User: The target is the sulfur carrier subunit of molybdopterin synthase: MNVRYFAAARAAAGVDEERFELPAGSTVESLLAAVLDVERPGPPAGTPPLDRILARSSFLLNEVAVRDRTTVLAAGDVVDVLPPFAGG

The starting antibody Fv is: VH: QVQLVQSGAEVKKPGASVKVSCKASGYEFSFYLMNWMRQAPGQGLEWMGWIDPANGVTKYADKFQGRVTFTLDTSISTAYMELSRLRSDDTAVYYCARGSKVTYILKYWGQGTLVTVSS VL: DVVMTQSPLSLPVTLGQPASISCRSSQSLVNSNGNTLLHWYLQKPGQSPQLLIYKVSNRASGVPDRFSGSGSGTDFTLKISRVEAEDVGVYYCMQGTDLPPTFGQGTKLEIK

A model of the two together, with the target as the first chain:
Amino acid sequence: MNVRYFAAARAAAGVDEERFELPAGSTVESLLAAVLDVERPGPPAGTPPLDRILARSSFLLNEVAVRDRTTVLAAGDVVDVLPPFAGG
Amino acid sequence: QVQLVQSGAEVKKPGASVKVSCKASGYEFSFYLMNWMRQAPGQGLEWMGWIDPANGVTKYADKFQGRVTFTLDTSISTAYMELSRLRSDDTAVYYCARGSKVTYILKYWGQGTLVTVSS
Amino acid sequence: DVVMTQSPLSLPVTLGQPASISCRSSQSLVNSNGNTLLHWYLQKPGQSPQLLIYKVSNRASGVPDRFSGSGSGTDFTLKISRVEAEDVGVYYCMQGTDLPPTFGQGTKLEIK
């Protein structure tokens, strides 16, 4: 599956997108754990760490809003990471 | 700057219980397992189990099942390990460590808590 | 449980010389996705363990490039190309492929 990072998530991840290979039955939550296992340079000055950003982010699965993080993923899925707007 | 700060050394008598705390800071507590290991004097590392702060689910090593309990206070990002019915061979340094939910890498470790069990 | 066997258990080394530590598992550490979850830790005297190598061969942040890991299946090796005084301590392998996680017995590296 493929992850696309937007706004502060892109800055903290240091890339626009990444590909992950996860077991059958893996969930959005499993994917987030895999995202956090990637060794990265620290975030740019003024950017929160990626785990802080993910904790407050919403997600799209194939351009459809994820209702909860136990949603099961398939190998060809695309997940978008959407941090909240300021104030929210 | 991820930190895991453990409670201080303890001296206990056989039959007592001990509760060790591990306060986490610098990361999102719910995204990682909190693992517990111990190390008897001059011996190797032994995995005791973990707790998942996202849902409170625990996994205990078979050797400790029935004697160990892991708990959390998520409001202060703190994990606890309680070991009951202590024996002299429970004398060890006890460690907490932040573990990946996927690879089980133990990237950050507490400073250790010496528990001495003596008659 | 997967048994992790290290050799040697005691490793005296002359400063500046190479060192090699073996870790063998009782079963393959390759999971169904082709990942091999074999990690190495160093515990320096009086300190907590620290991560050196993860997933067989990847150096953790801040680990000098004189440390390298290799291996596959059931046989794994940690190498130090030139031992320095700060490398003294006990080295542990650990597997995360088949729960519960298990450690090797440790290899004590000393300067002779």
């Amino acid at each position: 599956m493929n992850v696309r990072y937007f706004a502060a998530a892109r800055a903290a991840a240091g890339v626009d997108e990444e590909r992950f290979e996860l077991p059958a039955g893996s969930t959005v939550e499993s994917l987030l754990a895999a995202v956090l296992d990637v060794e990265r340079p620290g975030p740019p000055a003024g950017t929160p760490p990626l785990d802080r950003i993910l904790a407050r982010s919403s997600f799209l699965l194939n351009e459809v809003a994820v209702r909860d993080r136990t949603t099961v993923l398939a190998a060809g899925d695309v997940v978008d990471v959407l941090p909240p707007f300021a104030g929210g | 700057q991820v930190q895991l700060v453990q409670s201080g050394a303890e001296v206990k008598k056989p039959g007592a219980s001990v509760k060790v705390s591990c306060k986490a800071s610098g990361y999102e507590f719910s995204f990682y397992l909190m693992n517990w290991m111990r190390q008897a004097p001059g011996q190797g590392l032994e995995w005791m189990g973990w707790i998942d702060p996202a849902n409170g689910v625990t996994k205990y090593a078979d050797k400790f099942q029935g004697r160990v309990t892991f708990t959390l206070d998520t409001s202060i990002s703190t994990a606890y390990m309680e070991l009951s019915r202590l024996r002299s061979d429970d004398t060890a340094v006890y460690y907490c460590a932040r573990g990946s939910k996927v690879t089980y890498i133990l990237k950050y470790w507490g400073q250790g808590t010496l528990v001495t069990v003596s008659s | 449980d997967v048994v992790m066997t290290q050799s040697p258990l005691s490793l005296p080394v002359t400063l500046g010389q190479p060192a090699s530590i073996s870790c063998r598992s009782s079963q393959s550490l390759v999971n169904s996705n082709g990942n091999t979850l074999l990690h190495w830790y160093l515990q320096k005297p009086g300190q907590s363990p620290q991560l050196l190598i993860y997933k067989v061969s990847n150096r953790a942040s801040g680990v000098p490039d004189r440390f390298s890991g290799s291996g596959s299946g059931t046989d794994f090796t940690l190498k130090i190309s030139r031992v320095e005084a700060e490398d003294v301590g006990v080295y542990y392998c650990m597997q995360g492929t088949d729960l519960p996680p298990t450690f090797g017995q440790g290899t004590k590296l000393e300067i002779k």

Where do they meet?

Expert: At a largely helical site. Heavy-chain CDR-H3 faces target Glu29, Ala33, Asp37 and Glu39, while CDR-H1 covers Leu36, Asp51, Arg52, Leu54 and Ala55. The light chain touches Pro23 and Glu39. Binder residues carry H: or L:, target residues have no prefix, and numbering is sequential along each chain. All structures and changes in binding are predictions, not measurements.

User: What does H:K107V do?

Expert: H:Lys107 in CDR-H3 forms a salt bridge with Glu39. Valine is predicted to be tolerated, without gain, so the start remains the working design. The bridge disappears, as does the packing of framework L:Tyr54 against Glu39. The contacts do not explain why this costs so little.

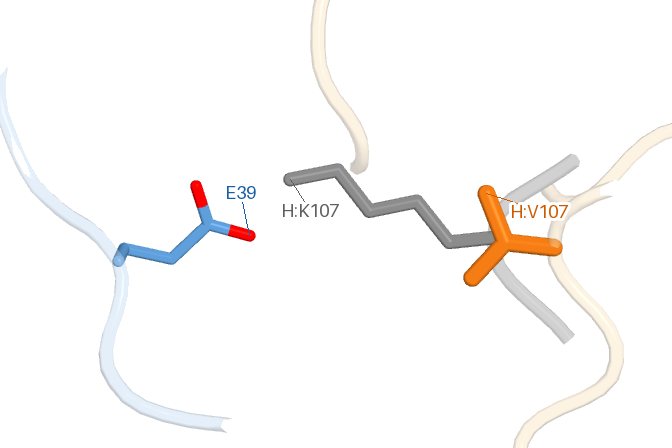
H:K107V beside Glu39, with the old side chain gray, the new one orange and target residues blue. These views use one predicted model apiece and draw its polar contacts as dashes; some don't hold up in repeat predictions, and the text doesn't count them.

User: And H:I105R, in the same loop?

Expert: H:Ile105 has no lasting contact with the target. Arginine is predicted to be advantageous, and this becomes the working design. It forms salt bridges with Asp37 and Glu39 and hydrogen-bonds to the Asp37 backbone, while H:Val102 gains packing against Asp37. A long, positive side chain probably suits this acidic pair.

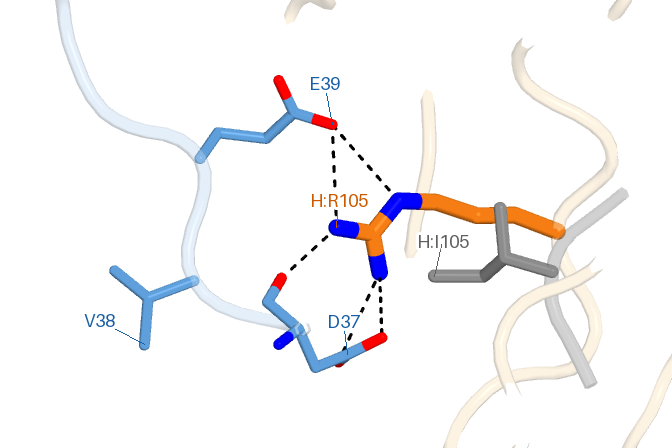
H:I105R with target Asp37, Val38 and Glu39.

User: What about H:T103K?

Expert: In the working design, H:Thr103 only grazes Asp37. With lysine, the design is less likely to bind, by the model, so threonine stays. Lysine does pack against Asp37 and form a salt bridge, but it may bring too much bulk or charge near H:Arg105.

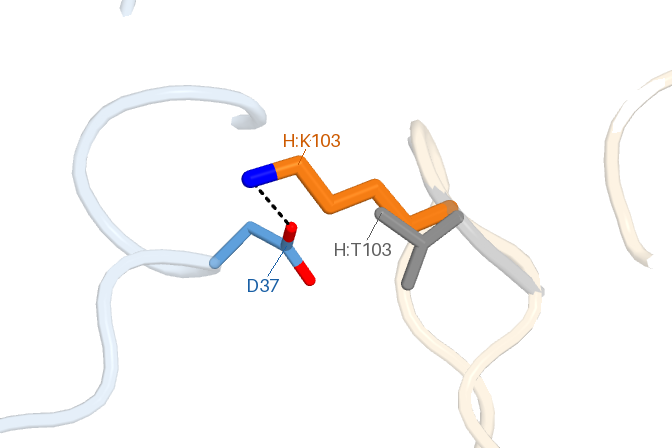
H:T103K with target Asp37.

User: How does H:S100H fare?

Expert: H:Ser100 hydrogen-bonds to Asp37. The substitution is predicted to be damaging and is dropped. Histidine bonds to the Ala33 backbone instead and rests against Ala33 and Asp37. Although L:Lys55 gains a salt bridge to Asp37, H:Val102 loses its packing on both target residues, suggesting that the ring displaces part of the loop.

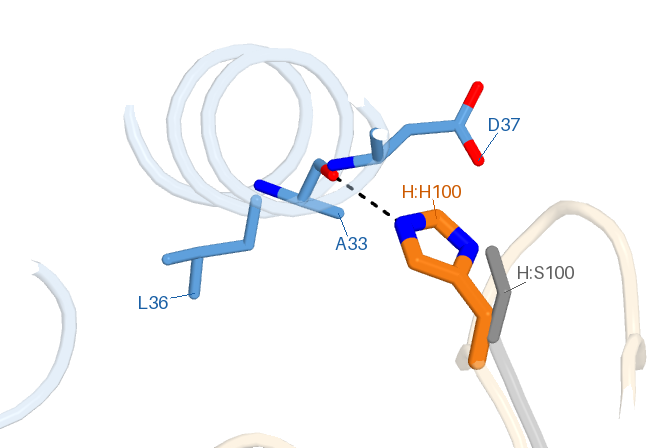
H:S100H with target Ala33, Leu36 and Asp37.

User: What happens with H:Y27N, in CDR-H1?

Expert: H:Tyr27 brushes Asp51. By the model, asparagine makes binding less likely, so tyrosine remains. The faint contact persists, leaving no clear explanation at the interface. Perhaps the aromatic ring supports the loop's shape.

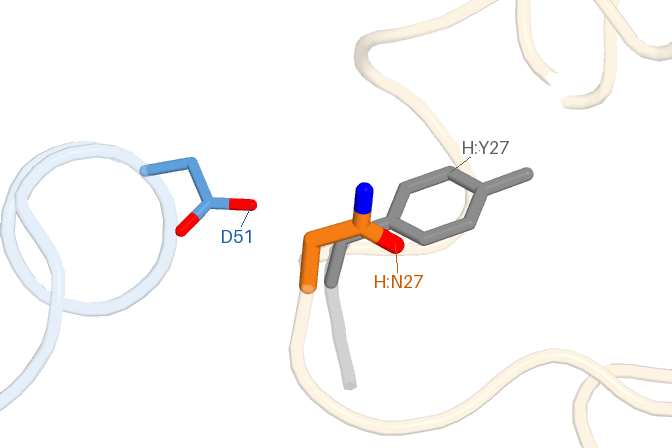
H:Y27N with target Asp51.

User: And H:R105Y?

Expert: H:Arg105 pairs with both Asp37 and Glu39. Tyrosine is predicted to be damaging, and arginine is kept. Tyrosine preserves the bond to the Asp37 backbone and hydrogen-bonds to Glu39, but both salt bridges go, along with the contact between H:Val102 and Asp37. Neutral hydrogen bonds apparently cannot replace the charge.

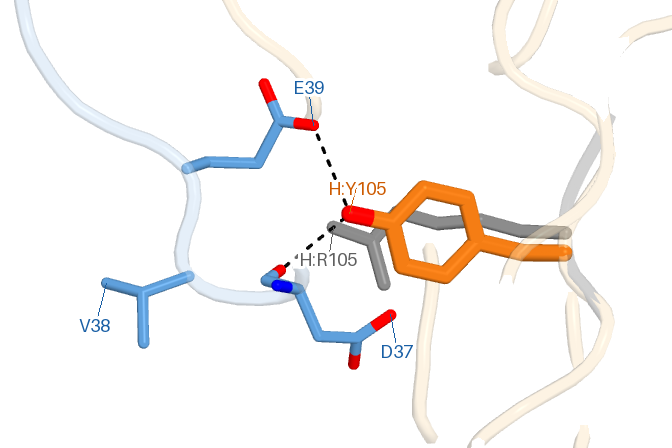
H:R105Y with target Asp37, Val38 and Glu39.

User: What does H:K101V change?

Expert: H:Lys101 bridges to Glu29 in the starting design but has no steady partner in the working one. The valine design is less likely to bind, by the model, and is set aside. Valine just skims Ala33, which explains little. Losing a positive charge near an acidic surface may matter.

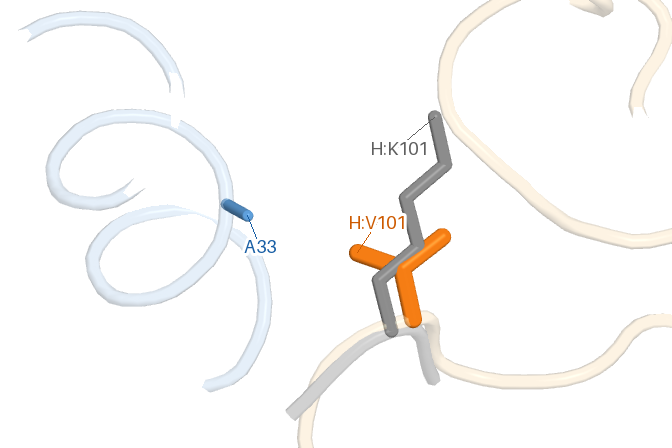
H:K101V with target Ala33.

User: How about H:K107S?

Expert: H:Lys107 lies against Glu39 and forms a salt bridge with it. Serine is predicted to be damaging, so lysine stays. Serine makes no stable target contact, but neither does the tolerated valine. The difference could lie in the side chains themselves or in the background, which now includes H:Arg105.

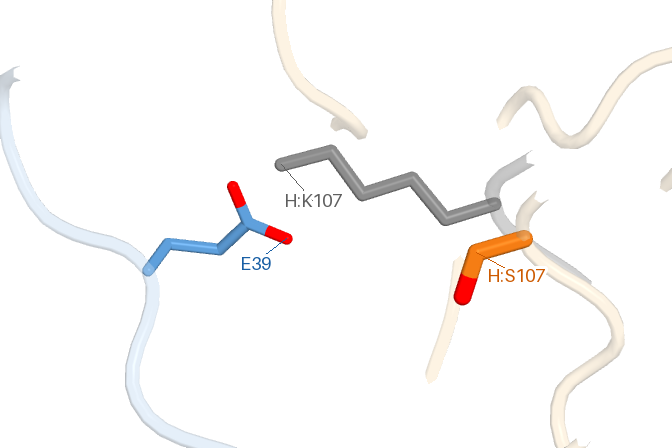
H:K107S with target Glu39.

User: What follows from H:F31I?

Expert: H:Phe31 in CDR-H1 nestles against Leu36, Asp51, Leu54 and Ala55. Isoleucine is predicted to be severely damaging and is discarded. The model cannot place this design reliably, so its contacts are unknown. A smaller, branched side chain probably cannot cover this mostly hydrophobic patch as the ring does.

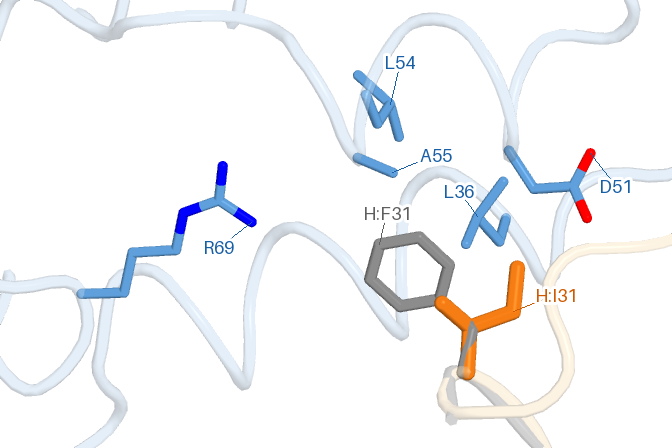
H:F31I, laid onto the working design's pose, with target Leu36, Asp51, Leu54, Ala55 and Arg69.

User: And H:T103S?

Expert: H:Thr103 has only its glancing contact with Asp37. Serine makes the design more likely to bind, by the model, and joins H:Arg105 in the working design. It hydrogen-bonds to Asp37, and L:Lys55 in CDR-L2 gains a salt bridge there. Removing the methyl group may let the hydroxyl approach more closely, in a space that seems ill suited to lysine.

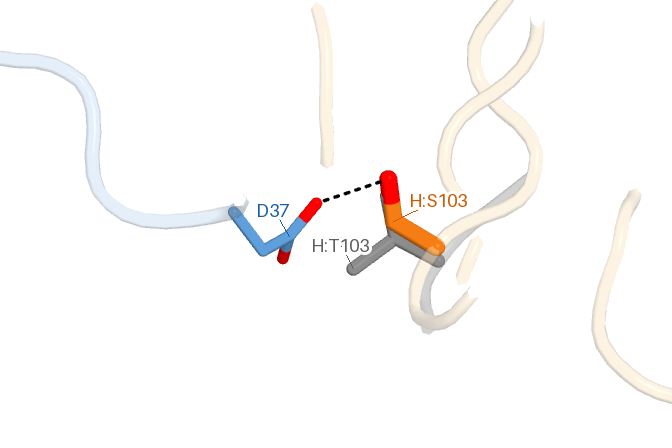
H:T103S with target Asp37.

User: What is the effect of H:E28H?

Expert: H:Glu28 in CDR-H1 hydrogen-bonds through its backbone to Asp51 and lies against Asp51, Arg52 and Ala55. This substitution is predicted to be damaging and is not kept. Histidine retains all but the Arg52 contact, so an acidic side chain may better complement that positive residue.

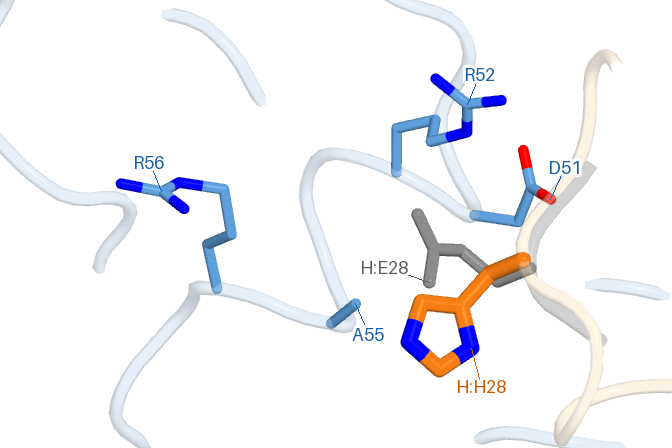
H:E28H with target Asp51, Arg52, Ala55 and Arg56.

User: And next door, H:Y27R?

Expert: H:Tyr27 touches Asp51 only lightly. With arginine, the design is far less likely to bind, by the model, so tyrosine stays. Arginine packs against Pro49 and Asp51, so added contact is no guarantee of benefit. As with asparagine, the loop may miss the ring's support.

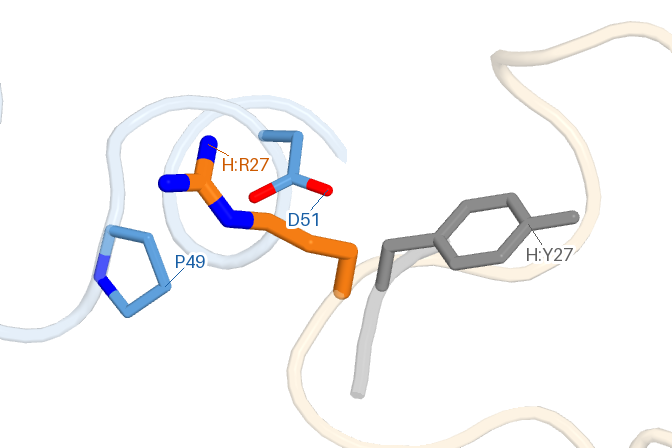
H:Y27R with target Pro49 and Asp51.

User: How does H:S100N turn out?

Expert: H:Ser100 donates a hydrogen bond to Asp37. Asparagine is predicted to be advantageous and enters the working design. It keeps a bond to Asp37, and the backbone of H:Ser103 adds another. The amide may settle the loop around the aspartate, where histidine seems too bulky.

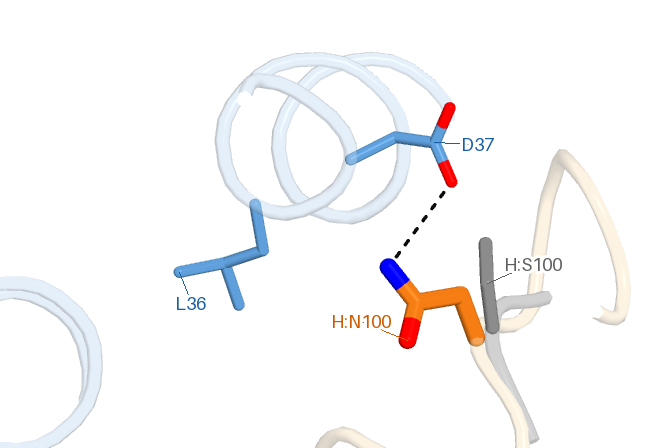
H:S100N with target Leu36 and Asp37.

User: What about H:V57N, in CDR-H2?

Expert: H:Val57 makes no persistent target contact. The substitution is predicted to be tolerated but brings no advantage, so the working design is unchanged. Asparagine finds no partner either, probably because it sits too far from the target.

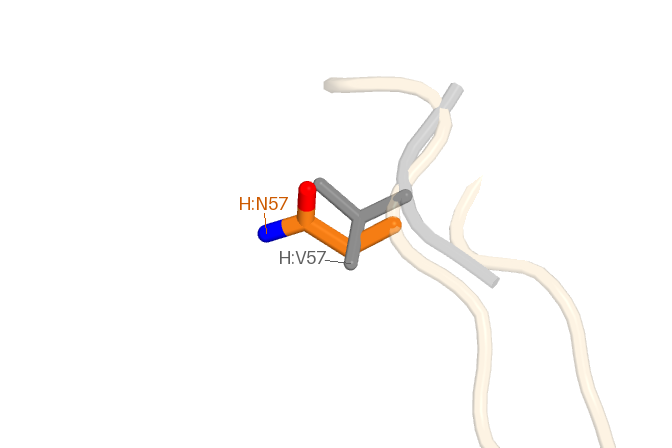
H:V57N, with no target residue near enough to draw.

User: And H:Y32N?

Expert: H:Tyr32 in CDR-H1 makes marginal contact with Leu36 and Asp51. Asparagine is predicted to be highly damaging and is left out. It has no steady target contact, and CDR-H3 changes too. H:Asn100 gains packing against Asp37 and H:Lys101 bridges to Glu29, but Asp37 loses the H:Val102 packing and the H:Ser103 backbone bond. The tyrosine may help brace that neighbouring loop.

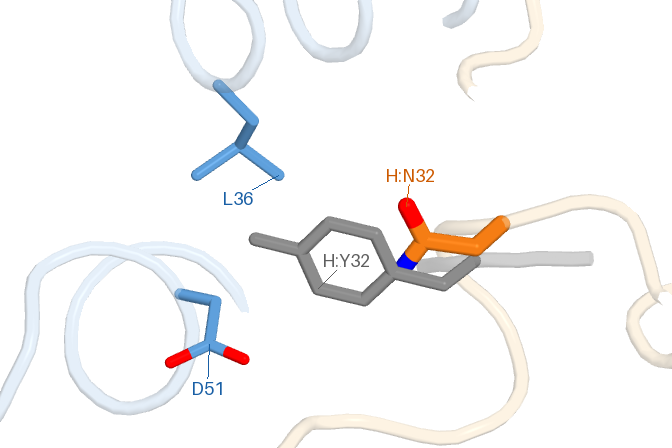
H:Y32N with target Leu36 and Asp51.

User: Which design is best overall?

Expert: The one carrying H:S100N, H:T103S and H:I105R. It is far more likely to bind than the start, by the model, and its interface is predicted with confidence.

Its sequence is: VH: QVQLVQSGAEVKKPGASVKVSCKASGYEFSFYLMNWMRQAPGQGLEWMGWIDPANGVTKYADKFQGRVTFTLDTSISTAYMELSRLRSDDTAVYYCARGNKVSYRLKYWGQGTLVTVSS VL: DVVMTQSPLSLPVTLGQPASISCRSSQSLVNSNGNTLLHWYLQKPGQSPQLLIYKVSNRASGVPDRFSGSGSGTDFTLKISRVEAEDVGVYYCMQGTDLPPTFGQGTKLEIK

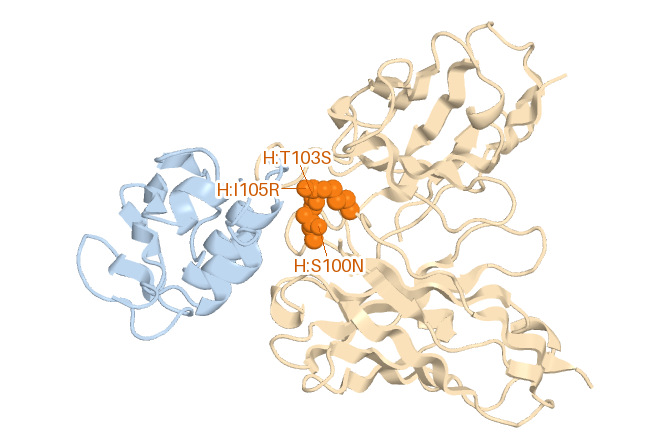
The whole final complex, with the target pale blue, the binder pale orange and side chains that differ from the start as orange spheres.

User: What does this target want from a binder?

Expert: The predictions favor positive charges and compact hydrogen-bond donors around Asp37 and Glu39. H:Arg105 spans both acids, backed by L:Lys55 at Asp37 and H:Lys107 at Glu39. H:Asn100 and H:Ser103 bond to Asp37, while H:Val102 packs against Ala33, Ala34 and Asp37.

In CDR-H1, they favor aromatic H:Phe31 on the patch around Leu36 and Leu54, acidic H:Glu28 near Arg52, and keeping H:Tyr27 and H:Tyr32 despite their scant contacts. They argue against bulky residues at H:100 and H:103, removing the charge at H:101 or H:105, and giving up any of those three CDR-H1 rings.